Researcher: An arginine stands on a strand of our target, the cell division protein ZapA from Thioalkalivibrio, beside a helix that forms much of the remaining site.

The target sequence is: MEYLPYRYTSGSGEQLTFEFALHPETDSAVRVQQLLDRVLTTVDHEVAVLGDTCNGDLLQALAMALAVRTEMIPADGEMTRGLARDVVERALRALPEARHEMTGPVGHA

The starting minibinder, 90 residues long, is: HRLFERFSKLGAKKILEEALAMTQAIKDNVEDEVYIQNLELFQKELRRAGSKDISDAEKKKELLEIVYILINFLMDRLPDNPVAVAYLYQ

This is the structural model for those sequences.
């Protein structure tokens, strides 16, 4: 089983560390990492600009982005939707084992 | 990127050798376990791309894609690492 070790620092200074299981047919783990970085930092930037953003709206937007990208794949629709469900499930399986740490003497927020 | 431009002027074999050497030198100067593991993934993908039975031109293209991602990783995650800085700004 191939894994992507991934660390992300939230705007509050909390570091989240994951071990994401990669799909067996993953072409480039480092490309997945790069794209993930760009998506998360872009979203965090927009959240910081607008301030108070509802978590449900964020989750819905990310899910709809996956759906749009899935539809753009030029292949059998049932196969591509099955792939989309599979990679989501793999990603969510990492959540119970995620590690949470704080960077430095922050803890008031 | 000046570093990327330097790599882009090399042949496939030299890109592979130089990218692996750079990644190893940086990895040897990193204490964070997660970033060490990320750098190991870069080495694995560089070696995989370098070992493919494809033309040198195609191999060069794949290697440069990995190098591009690696340079971005160094800038984003290791901006204060002295070995990474030395490579990025030489």
């Amino acid at each position: 089983m191939e894994y992507l070790p991934y660390r992300y620092t939230s705007g509050s200074g909390e570091q989240l560390t994951f071990e994401f299981a990669l799909h067996p047919e993953t072409d480039s783990a480092v490309r997945v990492q790069q794209l993930l970085d760009r998506v998360l930092t872009t979203v965090d930037h927009e959240v910081a600009v607008l301030g108070d953003t509802c978590n449900g709206d964020l989750l819905q937007a990310l899910a709809m982005a996956l759906a749009v990208r899935t539809e753009m794949i030029p292949a059998d629709g049932e196969m591509t939707r099955g792939l989309a469900r599979d990679v989501v499930e793999r990603a969510l399986r990492a959540l119970p084992e995620a590690r949470h740490e704080m960077t430095g003497p922050v803890g008031h927020a | 990127h000046r570093l990327f431009e330097r790599f882009s002027k090399l042949g496939a074999k030299k890109i592979l050798e130089e990218a692996l050497a750079m990644t190893q030198a940086i990895k040897d100067n990193v204490e964070d376990e997660v970033y060490i593991q990320n750098l190991e993934l870069f080495q694995k993908e560089l070696r995989r791309a370098g070992s493919k039975d494809i033309s040198d031109a195609e191999k060069k293209k794949e290697l440069l894609e990995i190098v591009y991602i690696l340079i971005n990783f160094l800038m984003d995650r290791l901006p204060d690492n002295p070995v990474a800085v030395a490579y990025l700004y030489q």

How do they meet?

Modeller: Every structure here comes from a model, and every effect on binding is computed rather than measured. That arginine, target R7, forms a salt bridge with binder D32. From the binder's third helix, V34, Q37 and N38 meet the target strand around P5, while F42 and E45 sit against target V30. From its fourth helix, I69 and F73 rest on the target helix, and R77 links that helix to the strand.

Researcher: The first step changes the binder from R to F at position 48 and R to E at position 77. What happens?

Modeller: The pair is predicted to diminish binding greatly. Originally, R48 hydrogen-bonds to the target's D27 backbone, while R77 bonds to target Y6 and the R7 backbone and pairs with D37. The variant has no reliable placement. Glutamate may repel target D37, but the edits aren't separated. The start remains our reference, the best design so far.

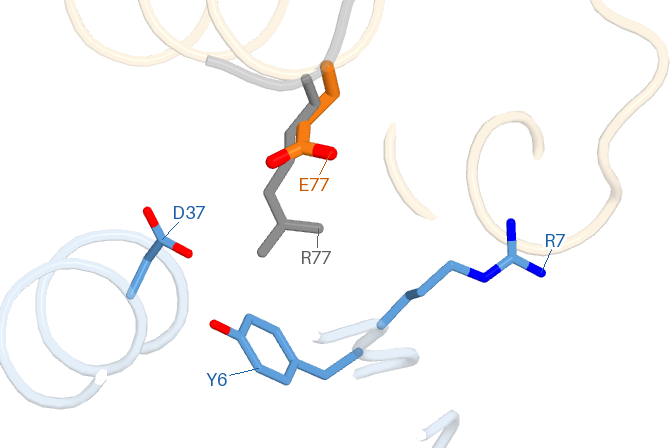
R to E at position 77 near target Y6, R7 and D37, with the old side chain gray, the new one orange and target residues blue. These views use one predicted model apiece and draw its polar contacts as dashes; the description keeps to bonds found in a majority of the models.

Researcher: What about M to I at position 75 with R to H at position 77?

Modeller: They are predicted to be tolerated, with about the same binding, so the reference stays. Position 75 makes no stable contact either way. H77 hydrogen-bonds to target D37 but gives up the strand, and binder N38 loses its bond to target Q33. The contacts don't explain why this costs so little.

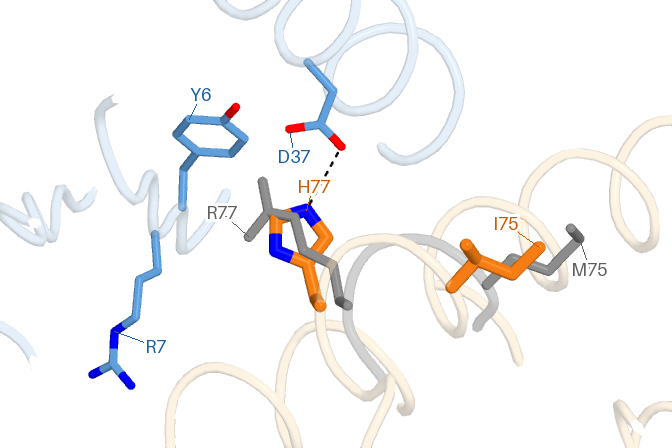
R to H at position 77 and M to I at position 75, with target Y6, R7 and D37.

Researcher: And Q to R at position 37, R to K at position 48 and Y to E at position 68?

Modeller: This variant is expected to be a stronger binder and becomes the reference. Binder R37 still lies against target P5 and adds a salt bridge to E19, a plausible source of the gain. K48 keeps the bond to target D27, position 68 loses a glancing contact with target Q34, and binder L41 settles against target A29.

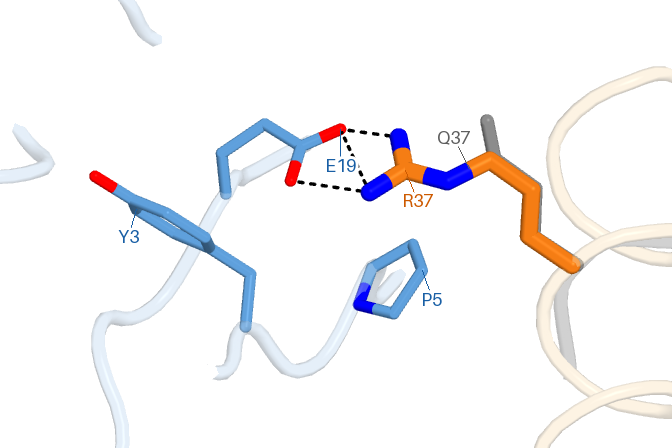
Q to R at position 37, with target Y3, P5 and E19.

Researcher: How do D to Q at position 32 and R to K at position 77 fare?

Modeller: They are predicted to be very damaging and are dropped. D32, in a loop, and R77 form salt bridges with target R7 and D37; the variant finds no convincing fit. Glutamine lacks the negative charge and lysine offers fewer hydrogen bonds, so either could contribute.

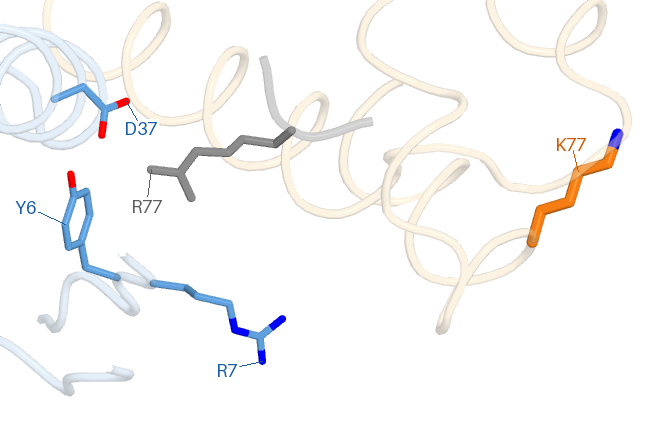
R to K at position 77, laid onto the earlier design's pose, with target Y6, R7 and D37.

Researcher: What does N to V at position 38 do?

Modeller: It is predicted to diminish binding, so N38 stays. Asparagine hydrogen-bonds to the target's P5 backbone, whereas valine only grazes target P5 and Q33. Its side chain cannot make that bond, which probably explains the loss.

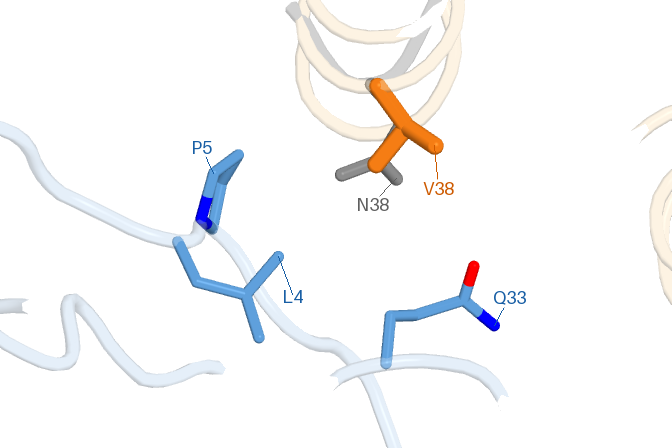
N to V at position 38, with target L4, P5 and Q33.

Researcher: Next come N to D at position 72 and D to R at position 76.

Modeller: Together they are predicted to boost binding, and both enter the reference. N72 only brushes target Q34 and R38, but D72 hydrogen-bonds to the former and pairs with the latter's charge. D76 has no lasting contact by this stage; R76 lies against target R38 despite their like charges. Binder L41 loses its packing against target A29. Moving the acid a turn along the fourth helix may place it better.

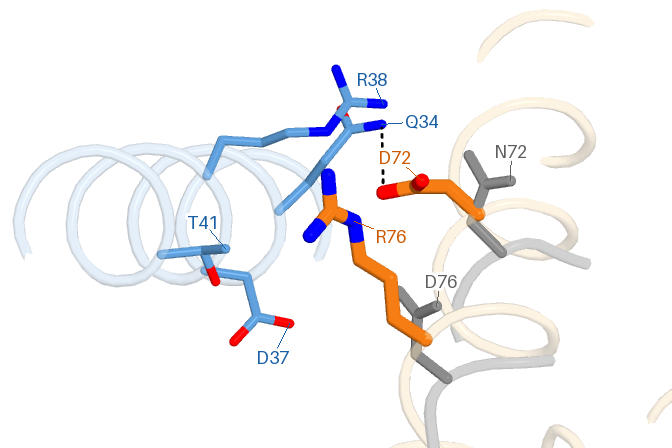
D to R at position 76 and N to D at position 72, with target Q34, D37, R38 and T41.

Researcher: What of D to Y at position 32, E to W at position 45 and D to Y at position 72?

Modeller: A far weaker binder is expected, and the reference stands. The acids engage target R7, the S28 to V30 stretch, and Q34 and R38, respectively. With aromatics there, no dependable complex emerges, perhaps through lost charge, added bulk or both.

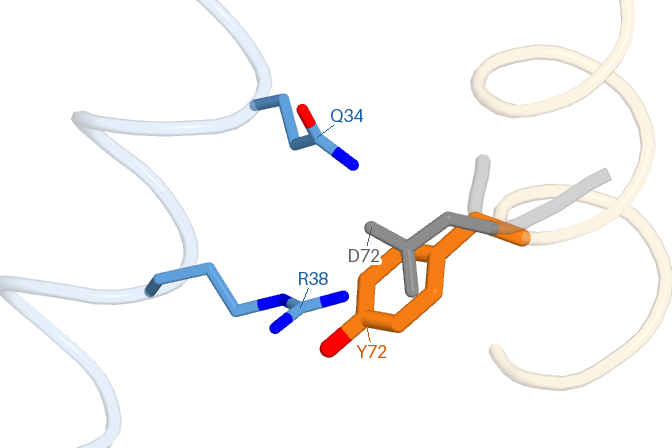
D to Y at position 72, laid onto the earlier design's pose, with target Q34 and R38.

Researcher: And D to W at position 32 with R to N at position 77?

Modeller: These are predicted to diminish binding sharply, so neither is kept. The new contacts are uncertain, but neutral side chains cannot reproduce the salt bridges to target R7 and D37, and asparagine is probably too short to span strand and helix.

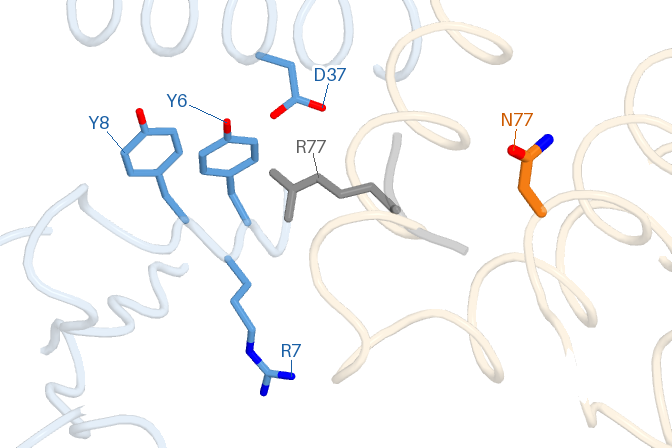
R to N at position 77, laid onto the earlier design's pose, with target Y6, R7, Y8 and D37.

Researcher: How about L to F at position 41, K to Q at position 44 and R to K at position 77?

Modeller: The combination is predicted to be damaging and is set aside. Where leucine makes faint contact, F41 nestles against target Y3, L4, P5, L22 and A29, and binder R76 gains a bond to the target's D37 backbone. However, Q44 loses the salt bridge to target E2, and K77 loses target Y6 while keeping R7 and D37. The polar losses may outweigh the added packing.

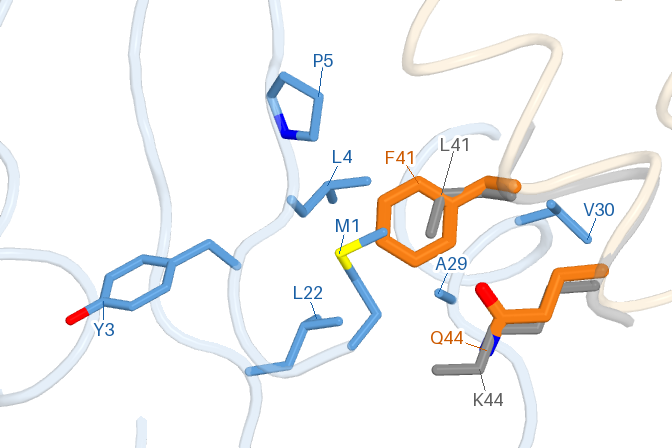
L to F at position 41 and K to Q at position 44, with target residues including Y3, P5, L22 and A29.

Researcher: Suppose we take D to E at position 32, E to W at position 45 and R to A at position 77?

Modeller: That is expected to be a much weaker binder, leaving the reference unchanged. No trustworthy arrangement replaces the old contacts. E32 keeps its charge, but W45 and A77 probably forfeit the bonds around target S28 and D37.

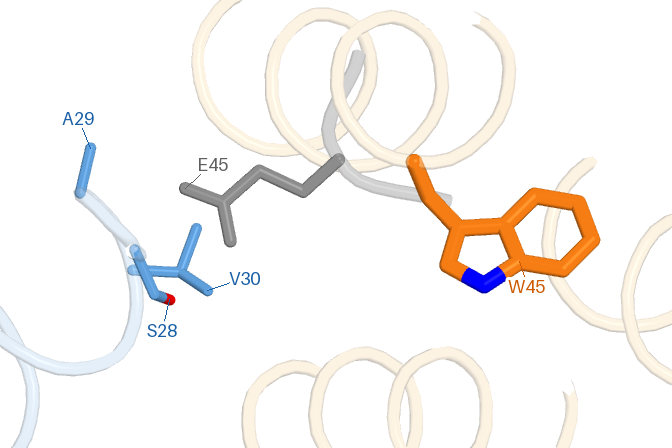
E to W at position 45, laid onto the earlier design's pose, with target S28, A29 and V30.

Researcher: And E to K at position 45 alone?

Modeller: The edit is predicted to diminish binding, so E45 remains. Glutamate hydrogen-bonds to target S28 and the backbone of A29 and V30. Lysine still touches S28 but bonds to the target's D27 backbone instead. The target helix begins here, and its exposed backbone NH groups likely prefer an acid.

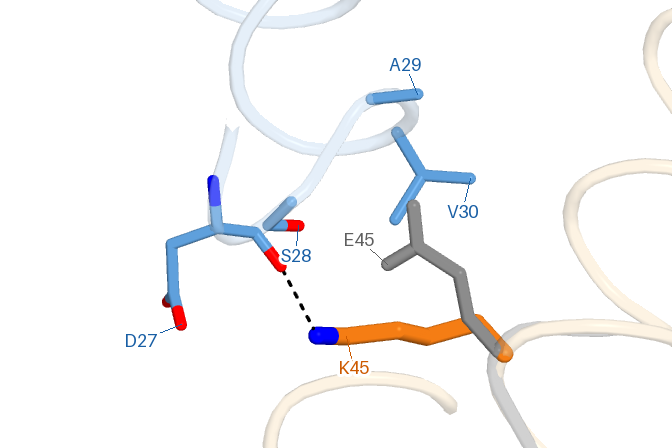
E to K at position 45, with target D27, S28, A29 and V30.

Researcher: What follows from V to L at position 34, L to V at position 41 and F to L at position 73?

Modeller: They are predicted to be severely damaging and are discarded. In the reference, V34 fits against target P5, Y6 and R7, L41 skims the surface, and F73 rests on target Q33. The variant cannot be placed reliably. All the replacements are hydrophobic, suggesting that shape matters somewhere among them.

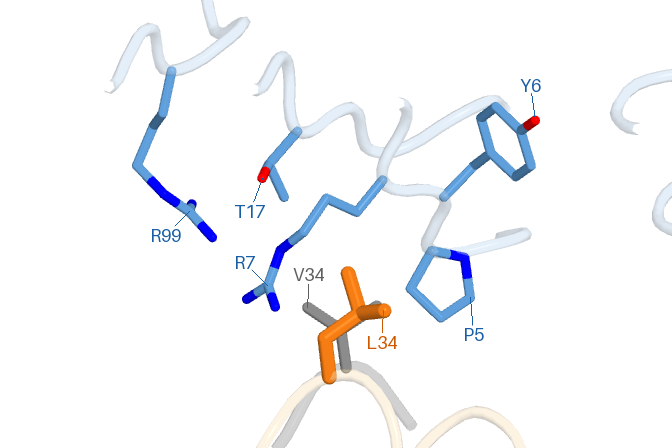
V to L at position 34, with target P5, Y6, R7, T17 and R99.

Researcher: What about D to N at position 53?

Modeller: It is predicted to be neutral, and the reference keeps D53. Neither side chain at this loop position makes a persistent contact with the target.

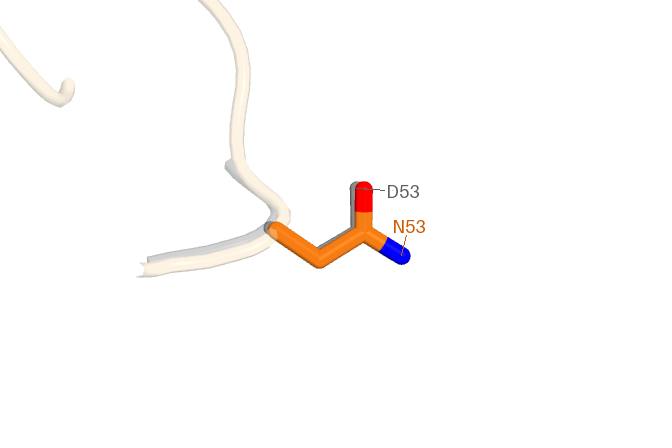
D to N at position 53, with no target residue close enough to draw.

Researcher: What comes of the step with D to T at position 32 and D to P at position 72?

Modeller: This variant is expected to be a far weaker binder, so the reference keeps both aspartates. Binder D32 forms a salt bridge with target R7, while binder D72 hydrogen-bonds to target Q34 and pairs with R38. Where the variant would sit is unclear. Neither replacement carries a charge, and proline, lacking a backbone NH, may also distort the fourth helix, so either edit could contribute.

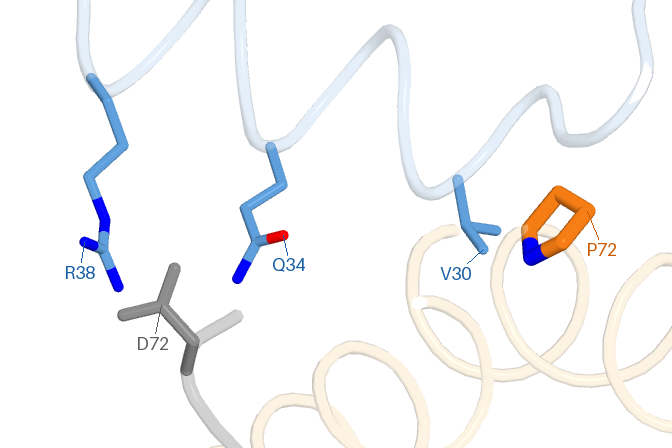
D to P at position 72, laid onto the earlier design's pose, with target V30, Q34 and R38.

Researcher: And Y to N at position 35?

Modeller: This edit is predicted to be advantageous and joins the reference. Y35, in the third helix, has no stable contact, while N35 lightly touches target R7. Binder R76 also gains a hydrogen bond to target Q33, so the benefit may be indirect.

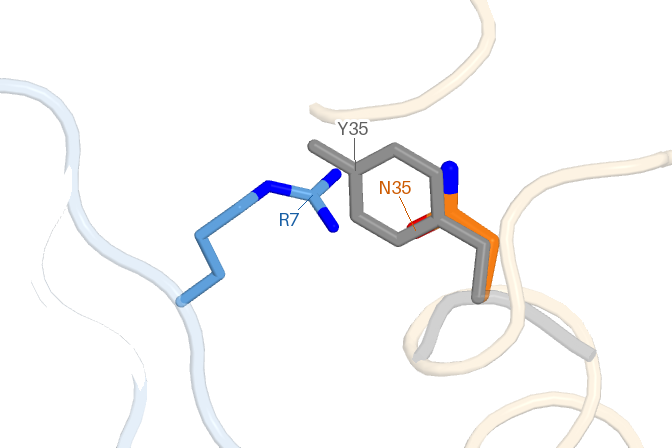
Y to N at position 35, with target R7.

Researcher: How do F to L at position 4, Q to E at position 43 and M to E at position 75 fare?

Modeller: They are predicted to boost binding and are carried forward. These positions, in the first, third and fourth helices, have no sustained target contact before or after, so contacts leave the gain unexplained.

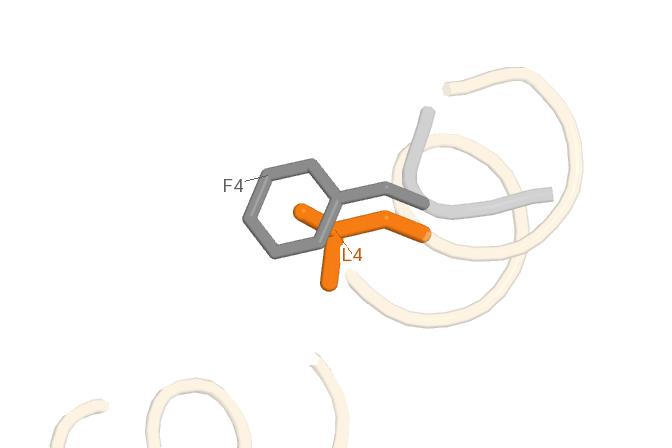
F to L at position 4, with no target residue close enough to draw.

Researcher: Where does that leave the design?

Modeller: That variant is the best overall, expected to be a far stronger binder than the start, with a confidently modelled interface.

Its sequence is: HRLLERFSKLGAKKILEEALAMTQAIKDNVEDEVNIRNLELFEKELRKAGSKDISDAEKKKELLEIVEILIDFLERRLPDNPVAVAYLYQ

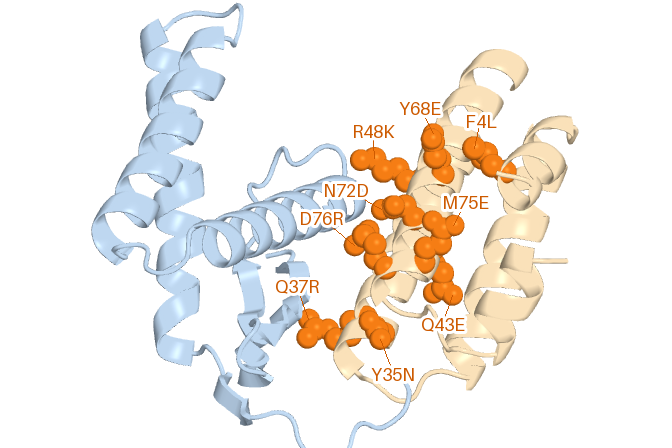
The whole final complex, with the target pale blue, the binder pale orange and side chains that differ from the start as orange spheres.

Researcher: What does this target want from a binder?

Modeller: The predictions favor complementary charges around a closely fitted center. That means acids at binder positions 32 and 72 for target R7 and R38, and basic side chains at 37 and 44 for target E19 and E2. Binder R76 and R77 both reach target D37, though histidine appears tolerated at 77. Binder V34 covers the strand, while F42, I69 and F73 cover the helix.

Single edits give the clearest support to binder N38 and E45, which bond to the target backbone, and to asparagine over tyrosine at 35. The other preferences rest on contacts or grouped edits. The predictions argue against reversing the charge at 45, replacing D32 alongside other polar contacts, reshaping several hydrophobic residues together, or trading polar bonds for extra packing.